The target is the chromosomal replication initiator DnaA C-terminal domain-containing protein from Chloracidobacterium sp.

Target sequence: MLLLPFDADLLLNVIEQVFEMERENFFGSGKNKRIITAKEVFILIGKESGATITEMSRIVGLDQSNAGRRFDAARQKCKTDPEFESTWKKVQEQYKQRIALSHV

Starting nanobody, numbered sequentially rather than by an antibody scheme: QVQLQESGGGLVQPGGSLRLSCAASGFTVSGVSLSWVRQAPGEGREWVSSIRGSDGFPFYAKSVKGRFTIARDNVKNTLYLLMDSLKSDDTAVYYCAKVDHEGGGLTISWGQGTQVTVSS

A model of the two together, with the target as the first chain:
């Protein structure tokens, strides 16, 4: 996705649909696996789209070191966890479609 | 060559229903991600709904979720948008779109559009 700016609101909208969650839960301090996975997918795609860890940490409500650890975990899960990979690809594919259509 | 042709628009009362069709040629709709986009008079284009190619997973704009259903018919090679509970805010030209990512390039194929008018 060359030269298209990161759109956090659009990515959150996709995540809400894939994870079947309200974004209020995403911003909360909940520690359940679904929320943690949603934040990890957000951070992974945001970084791939040119956002900084600092930028993403503000959005997901984590300090910078915790956001960095979630990014590292997400990268590893893409290689080792088929369920995580499948979920991440579903979000990524739709985000790429949406961001392309928004810049027509 | 990819071609998309929308149809099924018309004039409908608030609360009414319509089914839009997008006939595809030059590719098969199965396994391909496709989208509906609409444009109201004097406004920019607004994404409405997408269907994920690999598994048919549907996505909807917040403004239409619960009222619209995206579907495809692989036999007729056609994408559909089933619209229920229509409101005046749904008045727009509706387009189907195919986004292709190729070797760092981006191509978007559009149909000609079909007019939906919801009279208040």
């Amino acid at each position: 996705m060359l030269l298209l700016p990161f759109d956090a609101d659009l990515l959150l909208n996709v995540i809400e649909q894939v994870f079947e969650m309200e974004r209020e839960n995403f911003f909360g301090s909940g520690k359940n696996k679904r929320i943690i996975t949603a934040k990890e997918v957000f951070i992974l795609i945001g970084k791939e789209s040119g956002a900084t860890i600092t930028e993403m940490s503000r959005i997901v409500g984590l300090d910078q070191s915790n956001a960095g650890r979630r990014f590292d975990a997400a990268r590893q899960k893409c290689k080792t966890d088929p369920e995580f990979e499948s979920t991440w690809k579903k979000v990524q594919e739709q985000y790429k479609q949406r961001i392309a259509l928004s810049h027509v | 060559q990819v071609q998309l042709q929308e149809s099924g628009g018309g004039l409908v009362q608030p609360g009414g229903s319509l089914r839009l069709s997008c006939a595809a040629s030059g590719f098969t709709v199965s396994g391909v991600s496709l989208s509906w986009v609409r444009q109201a008079p004097g406004e920019g284009r607004e994404w409405v709904s997408s269907i994920r190619g690999s598994d048919g997973f549907p996505f909807y704009a917040k403004s239409v979720k619960g009222r619209f259903t995206i579907a495809r018919d692989n036999v007729k090679n056609t994408l559909y948008l089933l619209m229920d509970s229509l409101k005046s805010d749904d008045t727009a030209v509706y387009y189907c779109a195919k986004v292709d990512h190729e070797g760092g390039g981006l191509t978007i194929s559009w149909g000609q559009g079909t007019q939906v008018t919801v009279s208040s």

Every structure and every effect on binding described here comes from computation, not experiment.

## V99D

The V99D mutant is predicted to engage the target far less strongly than the starting sequence. Val99, in the binder's CDR3, rests against target Gln97 and Leu101, while the mutant has no reliable docked arrangement. A likely reason is the cost of stripping water from a carboxylate to bury it beside a leucine.

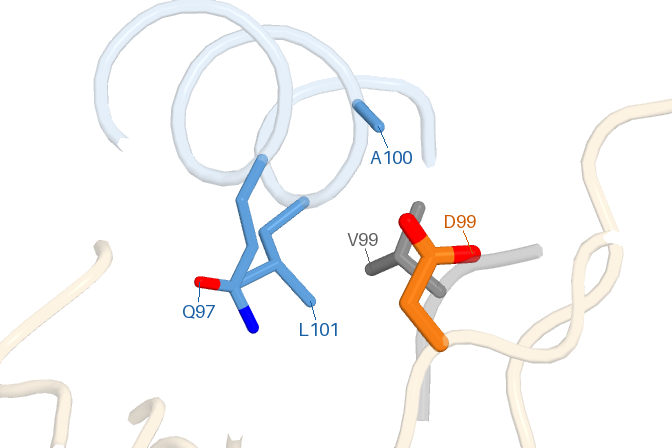
V99D, with the old side chain in gray, the new one in orange, and target Gln97, Ala100 and Leu101 in blue. In every panel, a dashed line is a polar contact in that particular model; the description keeps to bonds found in a majority of the models.

## S54F/F59Q

Introduced into CDR2, S54F/F59Q is a large setback for predicted binding. Binder Ser54 only grazes target Glu93, whereas Phe59 lies across target Gln17, Val18 and Gln94. Losing that ring is a plausible cause, but the mutant cannot be placed with confidence and either mutation could be responsible.

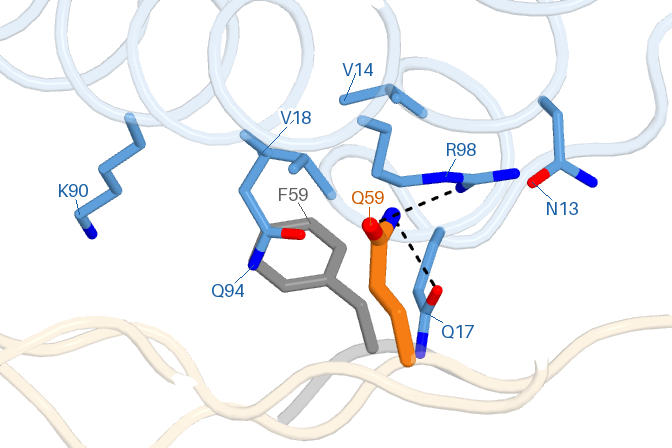
F59Q beside target residues including Val14, Gln17, Val18 and Gln94.

## V99G

Put simply, V99G is expected to make the binder stick far less tightly. The valine's packing against target Gln97 and Leu101 disappears, and the binder adopts a different pose, with a backbone hydrogen bond between its Gly99 and target Met1. Glycine adds no charge, which suggests that the nonpolar bulk of valine itself matters.

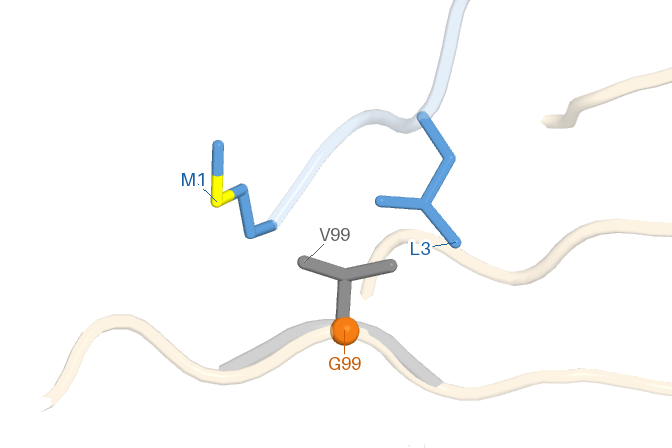
V99G near target Met1 and Leu3, with the old binder laid onto the new pose.

## S50K/F59S

Adding S50K/F59S should make binding much weaker. In CDR2, a long cation replaces the serine that hydrogen-bonds to target Gln94, and the ring covering target Gln17, Val18 and Gln94 is removed. No dependable pose emerges, and crowding, lost packing or both could be to blame.

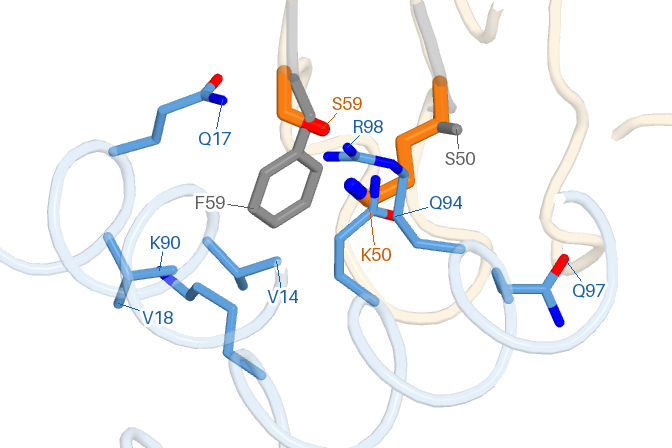
S50K/F59S laid onto the earlier pose, near target Gln17, Val18, Gln94 and Gln97.

## F57Y

The computed verdict on F57Y is a gain. Both rings at this CDR2 position lean on target Lys90, and elsewhere binder Lys62 picks up a salt bridge to target Glu16. That bridge may contribute, since the unchanged local contact does not explain the result. F57Y becomes the parent sequence for the mutants that follow.

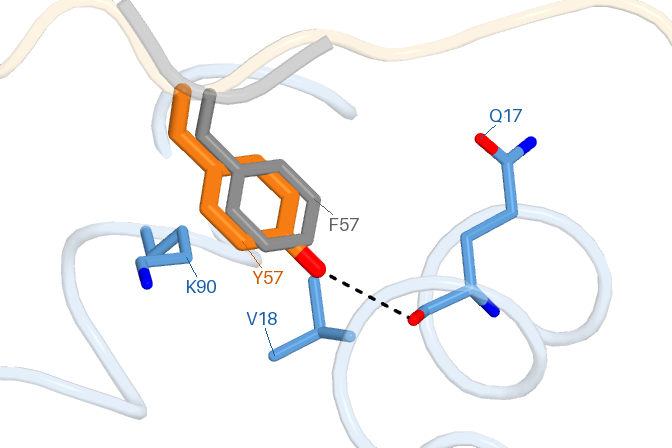
F57Y with target Gln17, Val18 and Lys90.

## S35K

Calculations indicate that S35K strongly disfavors complex formation. Ser35, in the binder's CDR1, just brushes target Gln97 and Leu101, and the lysine mutant yields no trustworthy pose. The site probably lacks room for a long, charged side chain, so sparse contact need not mean free space.

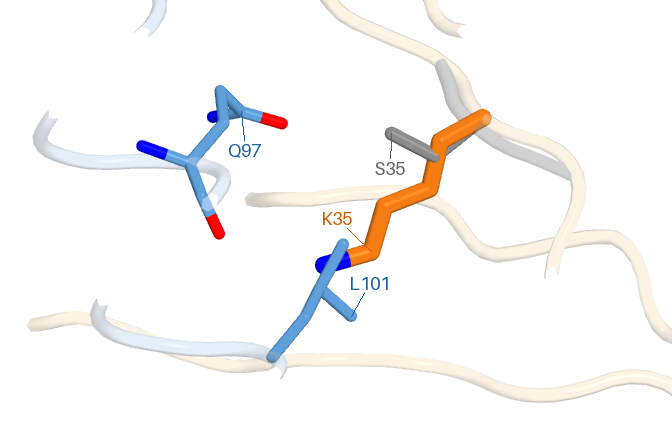
S35K laid onto the earlier pose, beside target Gln97 and Leu101.

## H101F

The H101F mutant is predicted to engage the target about as strongly as the parent sequence. Either ring at this CDR3 position sits against target Lys96, although binder Ile108 loses contact with target Ala100. A more hydrophobic ring seems to offer little here, and His101 stays.

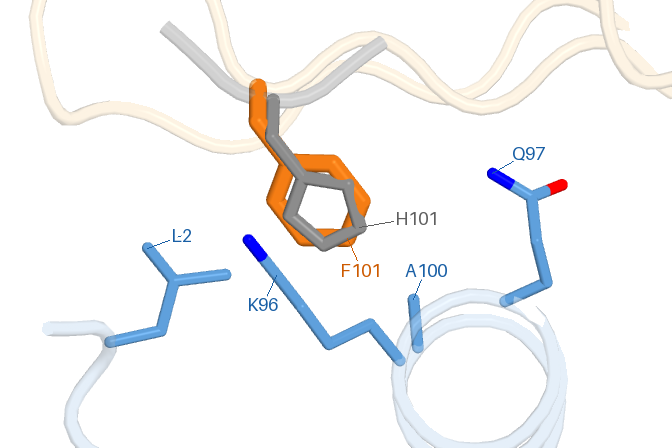
H101F with target Leu2, Lys96, Gln97 and Ala100.

## R52A/H101K

Introduced together, R52A/H101K is roughly neutral for modelled binding. In CDR2, Arg52 forms a salt bridge with target Glu93 but also sits near the like charge of target Lys90. Alanine gives up both interactions while still touching that lysine. Binder Asp55 now pairs with target Lys90 and binder Tyr57 reaches target Gln17 and Val18, though binder Lys62 loses its bridge.

Meanwhile, the new Lys101 in CDR3 puts a positive charge near target Lys96. Gains and losses may cancel, and the pair is not carried forward.

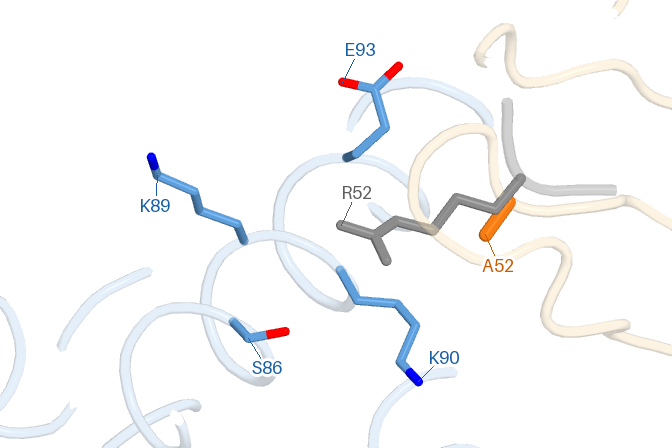
R52A with target Ser86, Lys89, Lys90 and Glu93.

## S50L

In short, S50L is expected to loosen the binder's grip. Its Ser50 only skims target Gln94 in this parent sequence, whereas leucine presses on target Gln97. Binder Ser33 and Gly53 gain hydrogen bonds to target Glu93, but binder Arg52 trades its salt bridge there for simple packing. Binder Tyr57 also leaves target Lys90, and binder Lys62 leaves target Glu16. The extra bulk appears to disturb the surrounding fit.

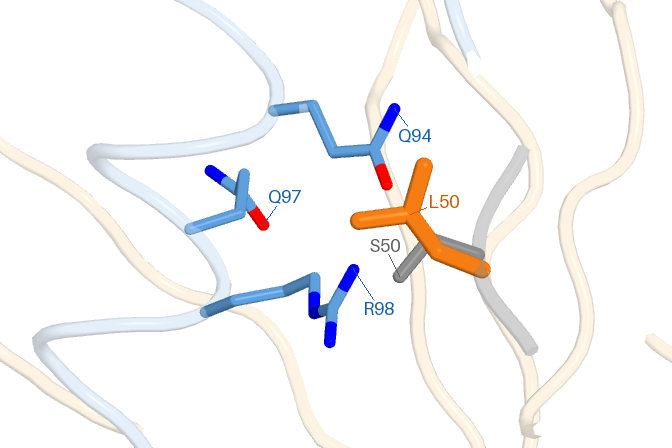
S50L with target Gln94, Gln97 and Arg98.

## D55Y

Adding D55Y should weaken binding greatly. Asp55, in CDR2, makes only marginal contact with target Lys90 here, and the mutant has no reliable pose. Removing a negative charge near that lysine may hurt, but so light a contact does not account for the size of the loss.

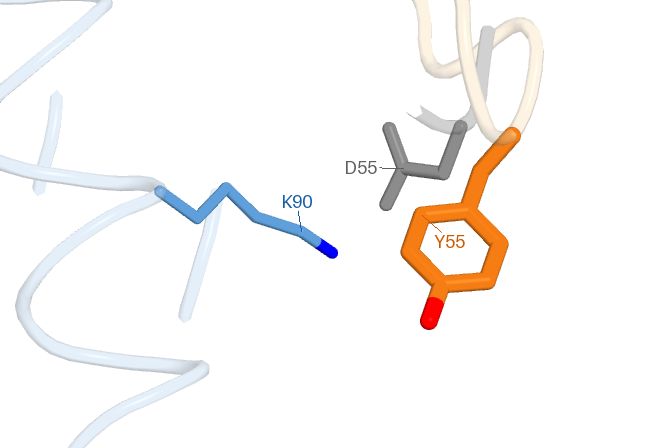
D55Y beside target Lys90.

## F59L

For F59L, the computed verdict is a large loss. The binder's leucine still touches target Gln17 and Gln94 but no longer reaches Val18, which binder Tyr57 now contacts. This mutant isolates position 59, and it suggests that being hydrophobic is not enough: the site seems to need the reach and flat face of phenylalanine.

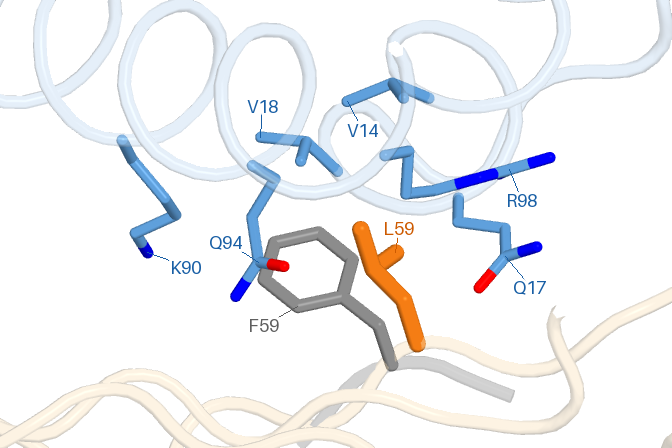
F59L among target residues including Val14, Gln17, Val18 and Gln94.

## Y57H

Calculations indicate that Y57H heavily disfavors the complex. Histidine keeps the contact with target Lys90, but the bridge from binder Lys62 to target Glu16 goes. The starting sequence also lacks that bridge, so it is an incomplete explanation. A smaller, more polar ring may be a poorer partner for the lysine's hydrocarbon stem.

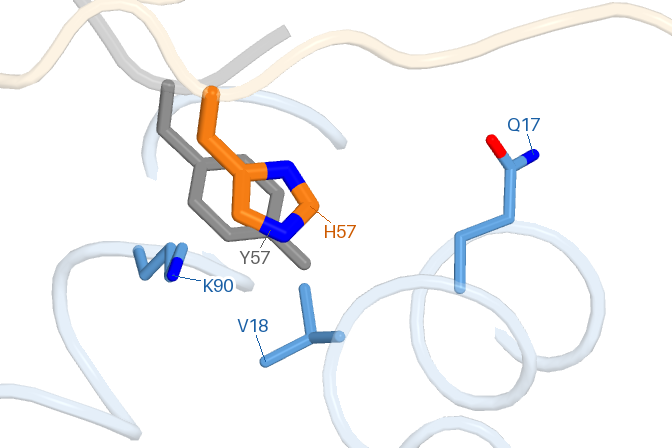
Y57H with target Gln17, Val18 and Lys90.

## R52A/L106W

The R52A/L106W mutant is predicted to engage the target more strongly than the parent sequence. In CDR3, Leu106 touches target Ala100, while the larger tryptophan spans both Ala100 and Leu4. Binder Ala52 again drops the bridge to target Glu93 and the like-charge contact with target Lys90. Binder Asp55 pairs with that lysine, and binder Tyr57 reaches target Gln17 and Val18. On the debit side, binder Lys62 and Ile108 lose target Glu16 and Ala100, respectively.

Broader nonpolar packing and better charge matching could both help, but neither mutation is tested alone. Both enter the parent sequence.

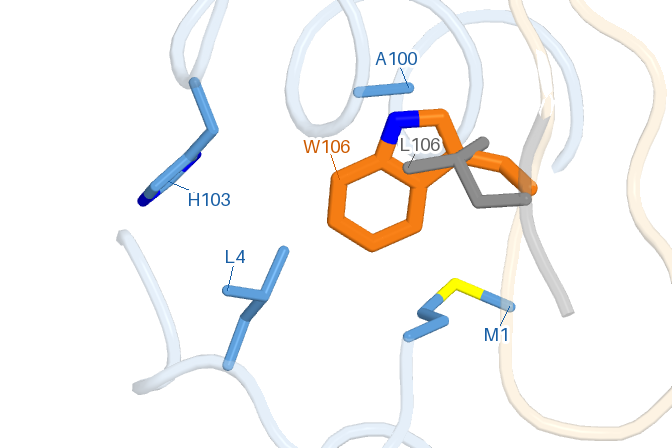
L106W with target Met1, Leu4, Ala100 and His103.

## Y57F

Introduced into this parent sequence, Y57F improves predicted binding. The binder loses a hydrogen bond to the backbone of target Gln17, but the ring still covers target Gln17, Val18 and Lys90, and binder Phe59 gains target Val14.

This reverses the earlier preference for tyrosine. With Arg52 gone from the binder and the ring more extensively packed, the hydroxyl may constrain the fit more than its hydrogen bond repays. Phe57 is carried forward.

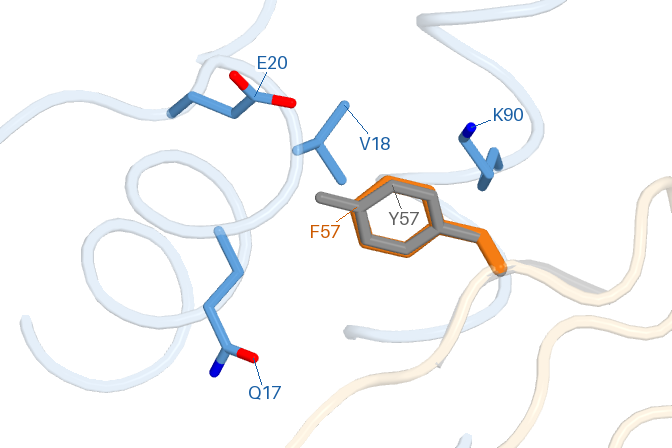
Y57F with target Gln17, Val18, Glu20 and Lys90.

## S33Q

Put simply, S33Q is expected to leave the binder sticking much as before. This CDR1 position keeps its contact with target Gln97 and adds a hydrogen bond to target Gln94. The bond may only offset the cost of desolvating and ordering a flexible side chain, and the binder retains Ser33.

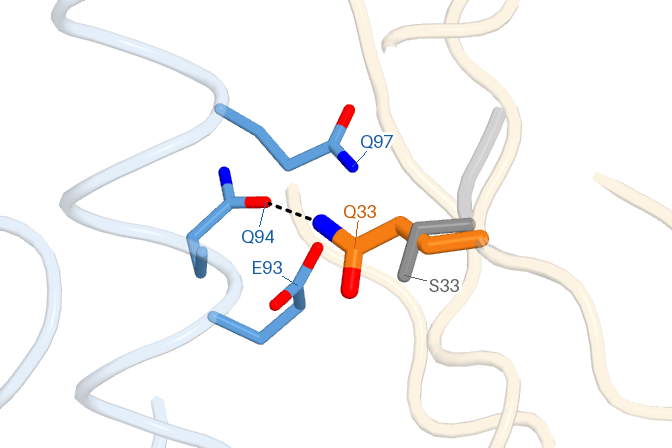
S33Q with target Glu93, Gln94 and Gln97.

## S50I

Adding S50I is predicted to make binding weaker. Isoleucine exchanges the serine's hydrogen bond to target Gln94 for packing against target Arg98 and Leu101. Binder Ser33 takes over that bond, but binder Val37, Ala52 and Gly104 lose target Leu101, Lys90 and Met1, respectively. As with leucine, added bulk seems to unsettle other contacts, so Ser50 stays.

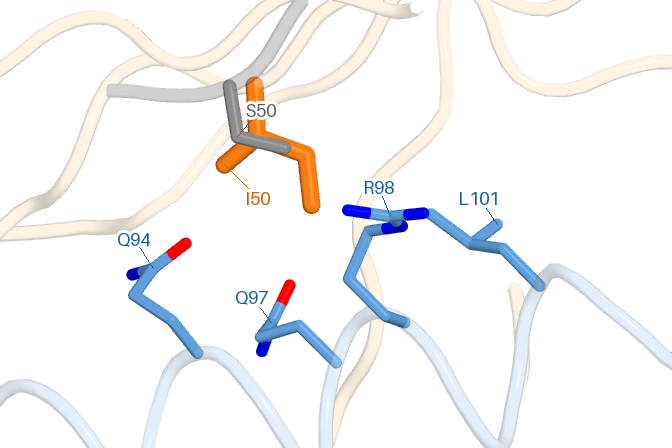
S50I with target Gln94, Gln97, Arg98 and Leu101.

## What the predictions favor

The best design overall is the starting sequence with R52A/L106W, position 57 having returned to phenylalanine. Its predicted binding is far better than that of the start, and its interface is modelled with confidence.

Final sequence: QVQLQESGGGLVQPGGSLRLSCAASGFTVSGVSLSWVRQAPGEGREWVSSIAGSDGFPFYAKSVKGRFTIARDNVKNTLYLLMDSLKSDDTAVYYCAKVDHEGGGWTISWGQGTQVTVSS

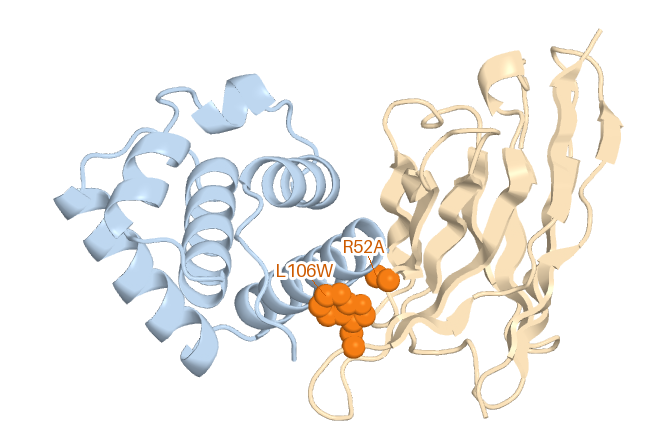
The final complex, with the target in pale blue, the binder in pale orange and the R52A/L106W side chains as orange spheres.

The predictions favor nonpolar cover for the target's helical Ala100 and Leu101 and nearby Leu4 and Val104, supplied by binder Val37, Val99, Trp106, Ile108 and Trp110. They also favor aromatic rings in CDR2, with Phe59 over target Val14, Gln17, Val18 and Gln94, and Phe57 beside it against target Lys90. Whether position 57 does better as phenylalanine or tyrosine depends on the rest of the sequence.

Near target Lys90, the preferred design pairs an acidic Asp55 with a small Ala52. It keeps serine at binder positions 35 and 50, the latter hydrogen-bonding to target Gln94. Binder positions 33 and 101 tolerate the mutations tried without evident benefit.

In the binder, the calculations argue against aspartate or glycine at 99, smaller replacements for the rings at 57 and 59, lysine at 35, bulk at 50 and tyrosine at 55.